# Designing a minibinder against a cyanobacterial MazG domain

A tyrosine sits on a loop near the start of this target, next to a helix whose face mixes greasy side chains with small ones. The protein is the NTP pyrophosphohydrolase MazG putative catalytic core domain-containing protein from Oscillatoriales, and the sequence may be just one domain of it.

Target sequence: MNLAEYQQQAEKTYQPPSNLENSLAYITWVLGVSAKAGELSWRVTQLINESDGEMDYQTTLQIMDVMGFILWNMSQLASELKINLSDIAVSNLQKVAQLDNP

Starting minibinder, 94 residues: VSEDFEFLDARELSPEELAEYREEVEEEIEEVVRRGEDPAPLFLALVKTELQQRVLAGEMSYSSPSERADALQEVAIDLLHDPEFQALMEEARQ

The two are predicted to dock like this:
């Protein structure tokens, strides 16, 4: 599955109310990104605080699930703003390449 | 937003102050929508107000910044689908 296919499928998982087509829904997605990013940070902090703990399979699965919700919320935000996820990815890689070649 | 409108921290308000603040936010949403301006900052204020009302009522809780953001998202979704909020937005357009 590529990013365009993912974004199309992610749009099917939620429909905003039709009579509020004007977009306050972008706030929802920003809140979701913030929520899941904080959850990811918390899980990493707990792993670090376990001084002799090794990242186990269960923790890896939990991180993967949180990363998935970060992606889902970003995809919904992109759709709300009428931006393709693939374009976001390409634009970001171009900026990262510029940091390596000042 | 009107120059004399003031955003407050809902977490610092008593239940009576919170109810009064909510009315002020809702009235300003109507005014802003009627003027064709962006209601998003006021909608966020309404979301924060509703969350605090649910917290004071014992209907929701959170113990971390990320849990608060998750609760805010839940409330925002609920409000977007709430017929009373939808009526507020629709009446302001007319």
């Amino acid at each position: 599955m590529n990013l365009a296919e993912y974004q199309q499928q992610a749009e099917k998982t939620y429909q905003p109310p039709s009579n509020l087509e004007n977009s306050l829904a972008y706030i929802t997605w920003v809140l979701g990104v913030s929520a899941k990013a904080g959850e990811l940070s918390w899980r990493v902090t707990q792993l670090i605080n376990e001084s002799d703990g090794e990242m186990d399979y269960q923790t890896t699965l939990q991180i993967m699930d949180v990363m998935g919700f970060i992606l889902w919320n970003m995809s919904q935000l992109a759709s709300e703003l009428k931006i393709n996820l693939s374009d976001i990815a390409v634009s970001n890689l171009q900026k990262v390449a510029q940091l390596d070649n000042p | 937003v009107s120059e004399d409108f003031e955003f407050l921290d809902a977490r610092e308000l008593s239940p009576e102050e919170l109810a009064e603040y909510r009315e002020e936010v809702e009235e300003e949403i109507e005014e802003v929508v009627r003027r064709g301006e962006d209601p998003a900052p006021l909608f966020l204020a309404l979301v924060k107000t509703e969350l605090q009302q649910r917290v004071l009522a014992g209907e929701m809780s959170y113990s971390s910044p990320s849990e608060r953001a998750d609760a805010l998202q839940e409330v925002a979704i609920d409000l977007l689908h709430d017929p009373e909020f939808q009526a507020l937005m629709e009446e302001a357009r007319q």

Nothing here is measured: every structure and every effect on binding is a computed prediction.

That tyrosine is the target's Tyr14. At the start, the binder's helix 3 runs along the target helix from Ala25 to Gly38, helix 2 meets target Leu24, Tyr26 and Ile27, and helix 4 rests by target Leu20. Each trial mutates the binder and is compared with the current lead, the best design so far, beginning with the starting sequence.

## An outer loop and helix 4

Q: How would Arg11 to Glu change the predicted interaction with the target?

A: It likely wouldn't change it. Neither side chain makes a lasting target contact from this loop, which probably explains why reversing the charge matters so little. Binder Leu80 picks up packing on target Leu20, but the starting design stays the current lead.

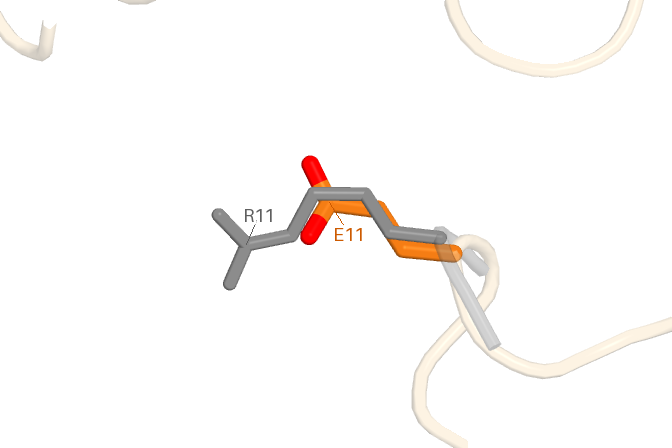
Arg11 to Glu, with the old side chain gray and the new one orange; target residues, blue in these close-ups, are too distant to appear. In every panel, a dashed line is a polar contact in that particular model; only those that persist from model to model count as bonds in the text.

Q: With Phe85 to Met and Met89 to Leu, is predicted binding stronger or weaker?

A: Neither; about equal, so neither mutation is kept. In helix 4, Phe85 packs on target Leu20 and Leu24, and Met89 on Leu20. Met85 makes no lasting contact, Leu89 only grazes Leu24, and binder Ala69 loses target Ser34. The contacts don't explain why these losses are tolerated.

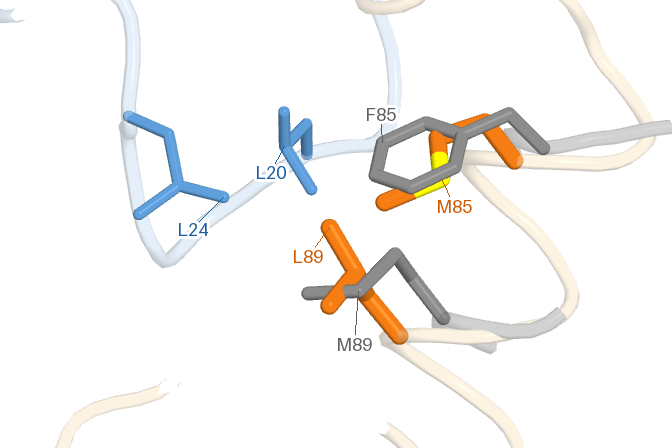
Phe85 to Met and Met89 to Leu, beside target Leu20 and Leu24.

## Along helix 3

Q: How's modelled binding affected by Asp70 to Glu and Leu80 to Ser?

A: Negatively, and the pair is dropped. In helix 3, Asp70 only brushes target Ala35, while Leu80 packs on target Ala25. The variant has no reliable binding pose. A small, polar serine may give up useful greasy contact, though either mutation could be responsible.

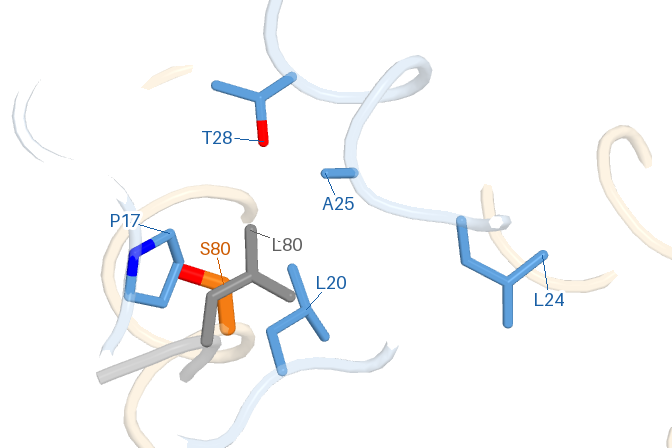
Leu80 to Ser, with target Leu20, Leu24, Ala25 and Thr28.

Q: What would Gln73 to Glu and Arg93 to Tyr do to the predicted interaction?

A: They would weaken it, leaving no dependable pose, so both go. Gln73, in helix 3, packs on target Thr28 and Gly32 and hydrogen-bonds to Thr28's backbone and to target Asn73. Glutamate lacks the amide's hydrogen-bond donor and adds a charge, a plausible cost. Arg93, in helix 4, only skims target Asn19, but its share is unknown.

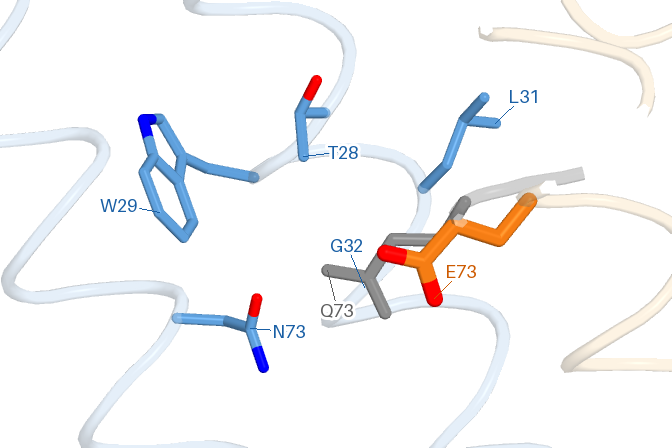
Gln73 to Glu, among target Thr28, Gly32 and Asn73.

## Helix 2 and the middle of helix 3

Q: Pick the word for predicted binding with Ala40 to Pro and Phe43 to Ile: stronger or weaker?

A: Weaker, so the current lead stands. In helix 2, Ala40 packs on target Tyr26, and Phe43 on target Leu24 and Ile27. The variant can't be placed with confidence. Proline may disturb the helix, or isoleucine may fall short of the ring's reach.

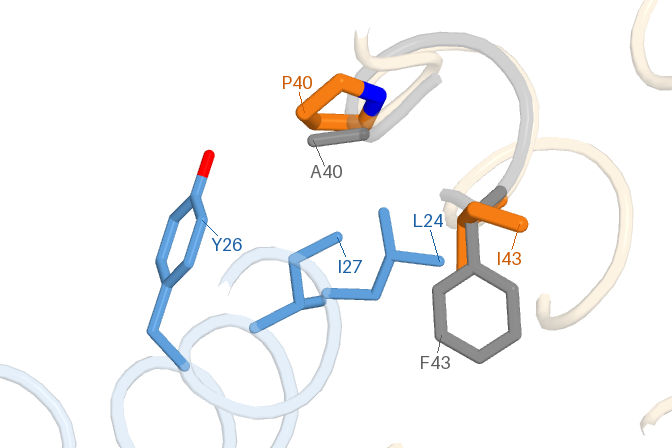
Ala40 to Pro and Phe43 to Ile, near target Leu24, Tyr26 and Ile27.

Q: How do Pro39 to Asn and Leu44 to Lys affect computed binding?

A: Negatively; both are discarded. These helix 2 residues only graze the target, Pro39 at Leu24 and Leu44 at Ile27, yet the variant's pose is uncertain. Polar replacements may suit this greasy patch poorly, or unsettle the binder's own fold.

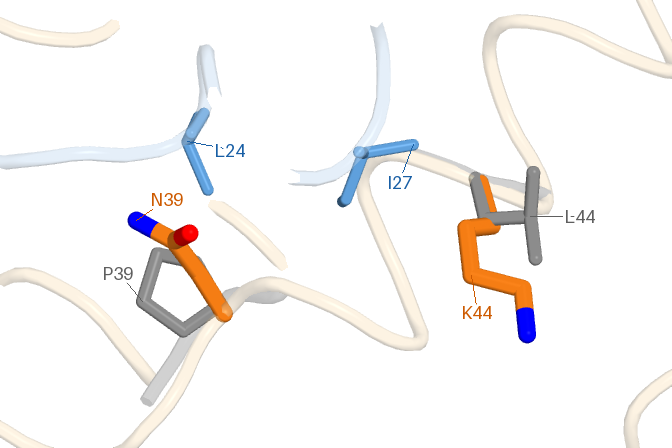
Pro39 to Asn and Leu44 to Lys, laid onto the earlier design's pose by target Leu24 and Ile27.

Q: How would Ala40 to Ser and Ala76 to Leu change the modelled interaction?

A: They would weaken it, and neither is kept. Ala40 packs on target Tyr26, while Ala76, in helix 3, lightly touches target Thr28 and Leu31. No trustworthy pose emerges. Leucine may be too bulky between the helices, although the more polar serine could also contribute.

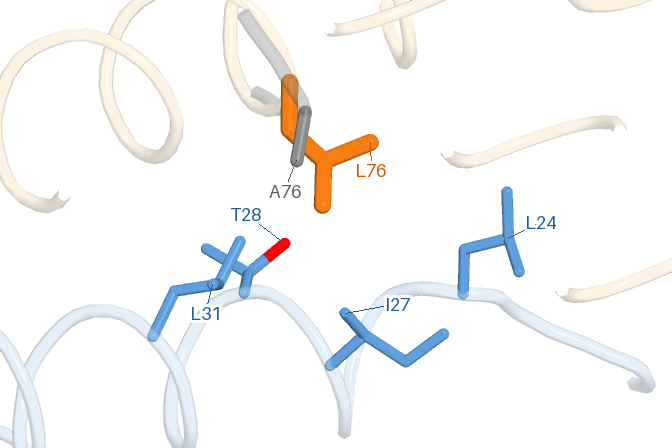
Ala76 to Leu, facing target Ile27, Thr28 and Leu31.

## Helix 3 from Tyr14 to Ala35 of the target

Q: Is the Ile77 to Gln variant predicted to bind more strongly or more weakly?

A: More strongly, and it becomes the current lead. In helix 3, Ile77 packs only on target Thr28. Gln77 packs on both Thr28 and target Tyr14 and hydrogen-bonds to each. An amide seems well matched to these hydroxyl-bearing residues, enough to outweigh lost packing of binder Ala40 on target Tyr26 and binder Met89 on target Leu20.

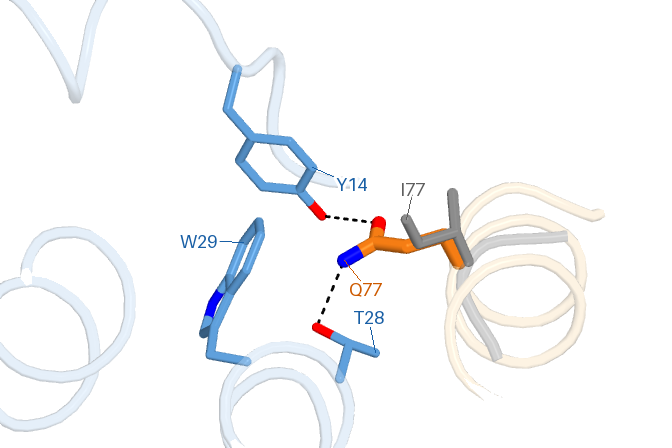
Ile77 to Gln, with target Tyr14, Thr28 and Trp29.

Q: How's predicted binding affected by Ala69 to Tyr and Glu84 to Asp?

A: Positively, and both join the current lead. Ala69, in helix 3, packs on target Ser34 and Ala35. Tyr69 keeps those contacts and also reaches target Leu31, so its ring plausibly covers more of the helix face. Position 84, in helix 4, makes no lasting contact either way, but the two effects aren't separated.

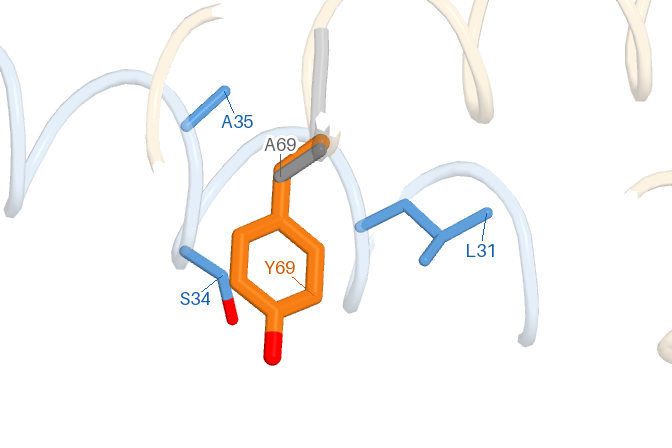
Ala69 to Tyr, against target Leu31, Ser34 and Ala35.

## Helix 4 and its partners in helices 2 and 3

Q: What would Pro39 to Glu and Phe85 to Tyr do to the computed interaction?

A: They would weaken it, so the pair is dropped. Position 39 goes from brushing target Leu24 to packing on it. Position 85 gives up its packing on Leu24 and only grazes it and target Leu20. Both mutations bring polar groups toward leucines, which may be the problem.

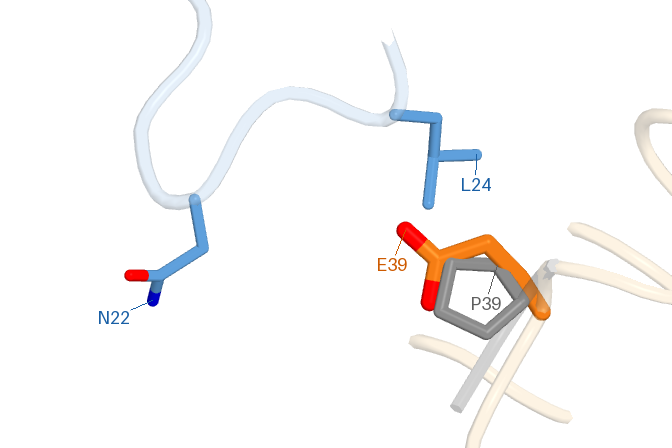
Pro39 to Glu, next to target Asn22 and Leu24.

Q: With Asp70 to Lys and Arg93 to Tyr, is modelled binding stronger or weaker?

A: Much weaker, with no reliable pose, and neither stays. In the current lead, Arg93 packs on target Glu21 and forms a salt bridge with it, a charge pairing tyrosine can't make. Asp70 merely brushes target Ala35, but its charge reversal may matter too.

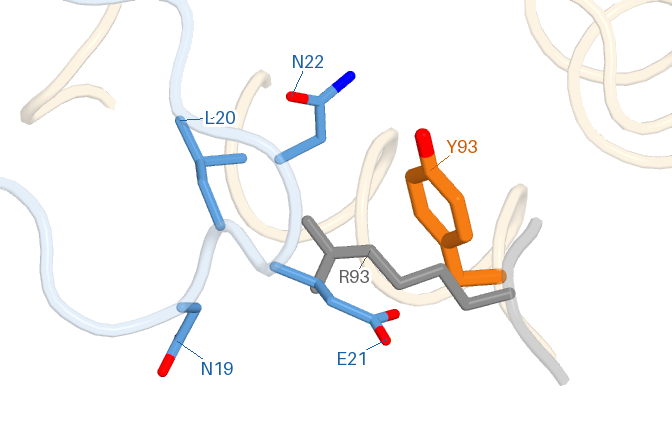
Arg93 to Tyr, laid onto the earlier design's pose near target Asn19 and Glu21.

Q: How do Ala76 to Gln and Glu90 to Leu affect predicted binding?

A: Very negatively; both are discarded. Ala76 lightly touches target Thr28 and Leu31, and Glu90, in helix 4, skims target Asn19. The variant's pose is uncertain. Both larger residues tried at 76 accompany a decline, suggesting limited room, though neither is tested alone.

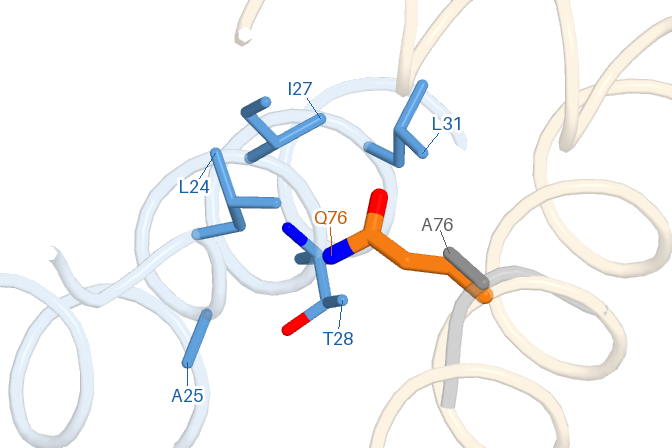
Ala76 to Gln, laid onto the earlier design's pose by target Thr28 and Leu31.

Q: How would Phe43 to Ile and Arg93 to Tyr change the predicted interaction?

A: They would weaken it greatly, so the current lead holds. The variant, which can't be confidently placed, removes both the ring on target Leu24 and Ile27 and the charge paired with target Glu21. Either loss could account for the result.

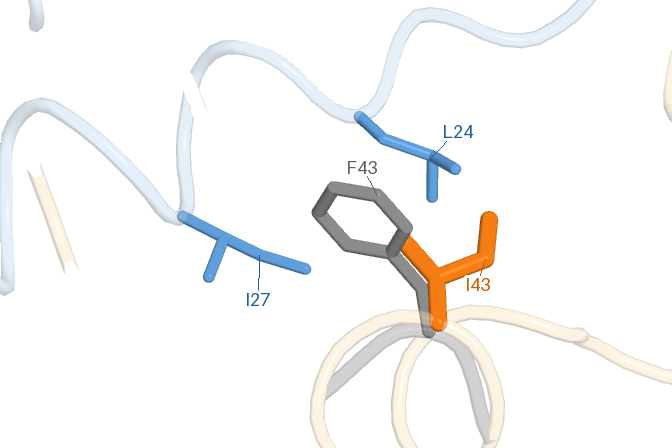
Phe43 to Ile, laid onto the earlier design's pose beside target Leu24 and Ile27.

## Across the face of helices 3 and 4

Q: Pick the word for the Gln77 to Arg variant's predicted binding: stronger or weaker?

A: Weaker, by a lot, so glutamine stays. Gln77 packs on and hydrogen-bonds to target Tyr14 and Thr28, whereas Arg77 only grazes Thr28. Being polar apparently isn't enough: arginine's length and charge seem to fit poorly here.

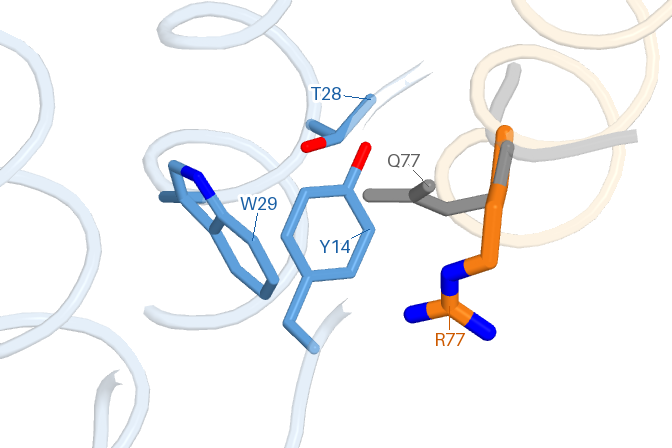
Gln77 to Arg, near target Tyr14, Thr28 and Trp29.

Q: How's computed binding affected by Ser66 to Pro and Phe85 to Pro?

A: Very negatively, and both are dropped. Ser66, in helix 3, packs on target Ala35 and Gly38, and Phe85 on target Leu24. No dependable pose remains. Proline lacks the backbone hydrogen that helices use for bonding, so either mutation could distort the binder.

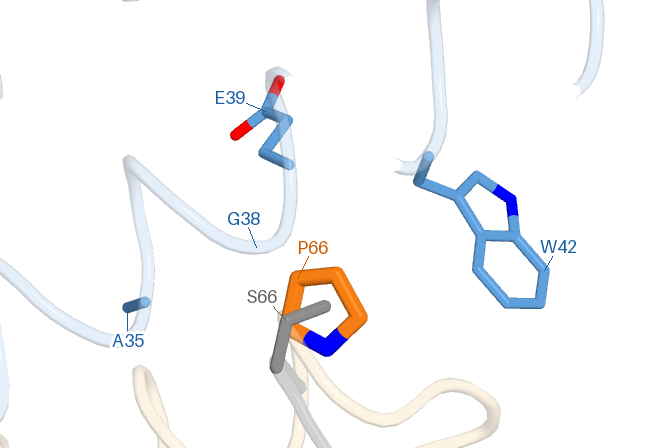
Ser66 to Pro, by target Ala35, Gly38 and Glu39.

Q: What would Leu72 to Tyr do to the modelled interaction?

A: It would weaken it, so leucine stays. Both side chains pack on target Leu31 from helix 3, so the contacts don't explain the decline. Tyrosine's bulk or hydroxyl may sit less comfortably there.

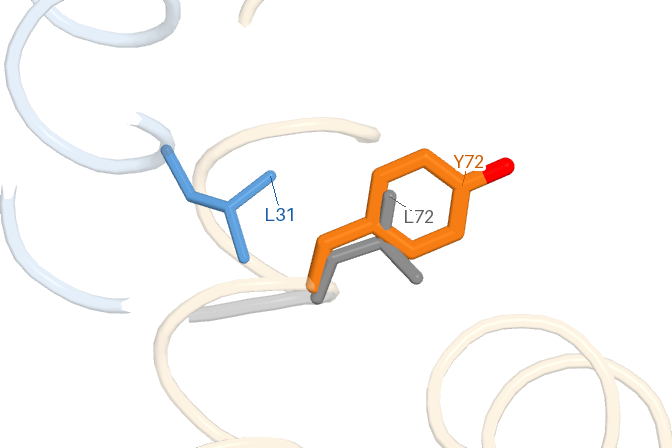
Leu72 to Tyr, against target Leu31.

Q: Is the Phe85 to Ile variant predicted to bind more strongly or more weakly?

A: More weakly, and it isn't kept. Phe85 packs on target Leu24, while Ile85 makes no lasting contact. New packing by binder Pro39 on Leu24 and binder Ala76 on target Thr28 doesn't compensate. The ring's reach may help, but the earlier Met85 variant loses this contact without a clear cost, so the surrounding sequence probably matters too.

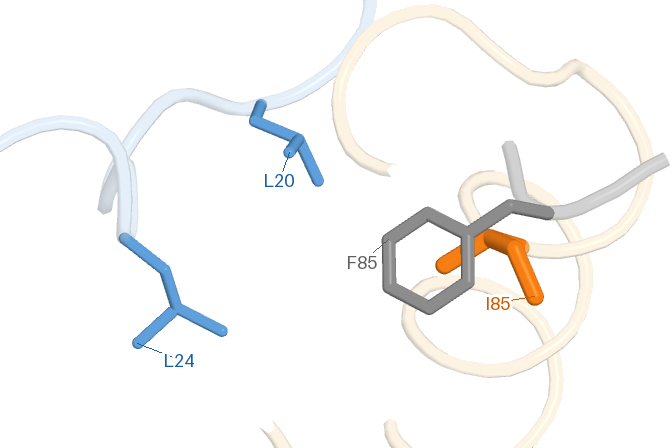
Phe85 to Ile, near target Leu20 and Leu24.

Q: How do Asp70 to Ser and Glu90 to Asn affect predicted binding?

A: Positively, and both enter the current lead. Position 70 brushes target Ala35 before and after. Position 90 goes from skimming target Asn19 to hydrogen-bonding with its backbone, a natural job for an amide. That bond may help, as may shedding negative charge; the pair doesn't distinguish them.

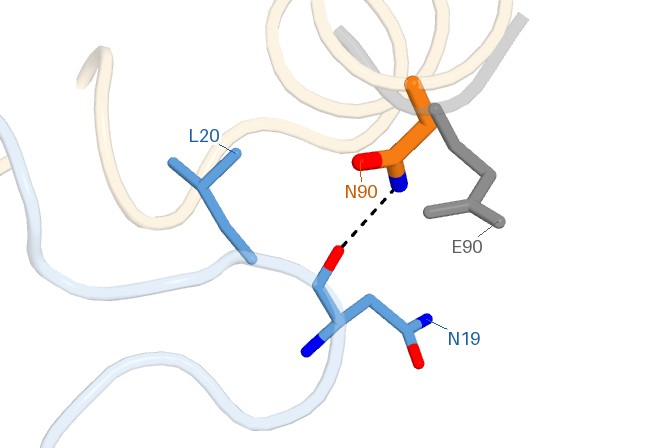
Glu90 to Asn, beside target Asn19 and Leu20.

Q: How would Tyr69 to Arg change the computed interaction?

A: It would weaken it sharply, so tyrosine stays. Tyr69 packs across target Leu31, Ser34 and Ala35, while the arginine variant has no trustworthy pose. This uncharged patch accommodates alanine or tyrosine but seems a poor home for a long, charged side chain.

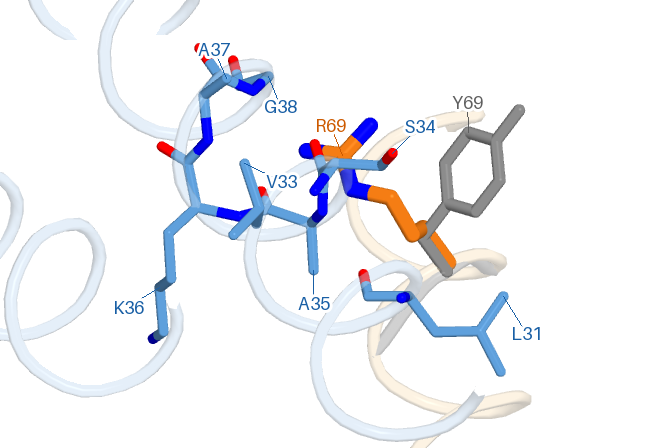
Tyr69 to Arg, laid onto the earlier design's pose over target Leu31, Ser34 and Ala35.

## The whole interface

The best design carries Ala69 to Tyr, Asp70 to Ser, Ile77 to Gln, Glu84 to Asp and Glu90 to Asn. It is predicted to bind far better than the start, with a confidently modelled interface.

Final sequence: VSEDFEFLDARELSPEELAEYREEVEEEIEEVVRRGEDPAPLFLALVKTELQQRVLAGEMSYSSPSERYSALQEVAQDLLHDPDFQALMNEARQ

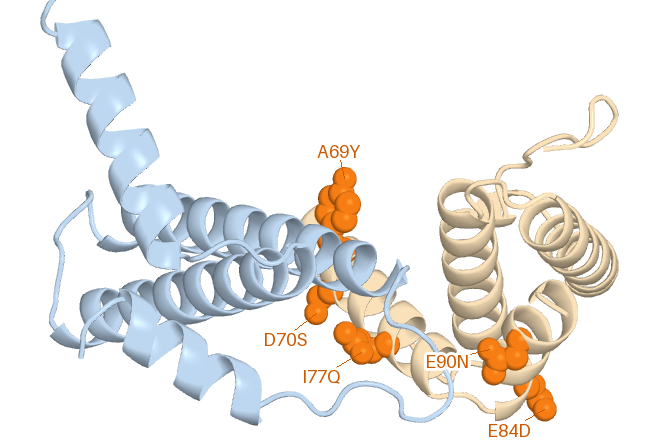
The final complex, target pale blue and binder pale orange, with side chains that differ from the start as orange spheres.

The predictions favor a polar core on binder helix 3. Gln77, the only gain traced to a single mutation, bonds to target Tyr14 and Thr28. Gln73 bonds to target Thr28 and Asn73, and His81 to the backbone of target Gln15.

Around that core, they favor mostly greasy packing: binder Tyr69 and Leu72 on target Leu31, Leu80 on target Ala25, Phe43 on target Leu24 and Ile27, and Phe85 on target Leu20 and Leu24. Along the target's loop, the favored design offers an amide at 90 for Asn19's backbone and a positive charge at 93 for Glu21.

Single mutations argue against arginine at binder positions 69 and 77, tyrosine at 72 and isoleucine at 85. On the less certain evidence of paired mutations, the predictions also favor keeping 76 small, retaining Phe43, Gln73, Leu80 and Arg93, and avoiding new prolines in the contacting helices.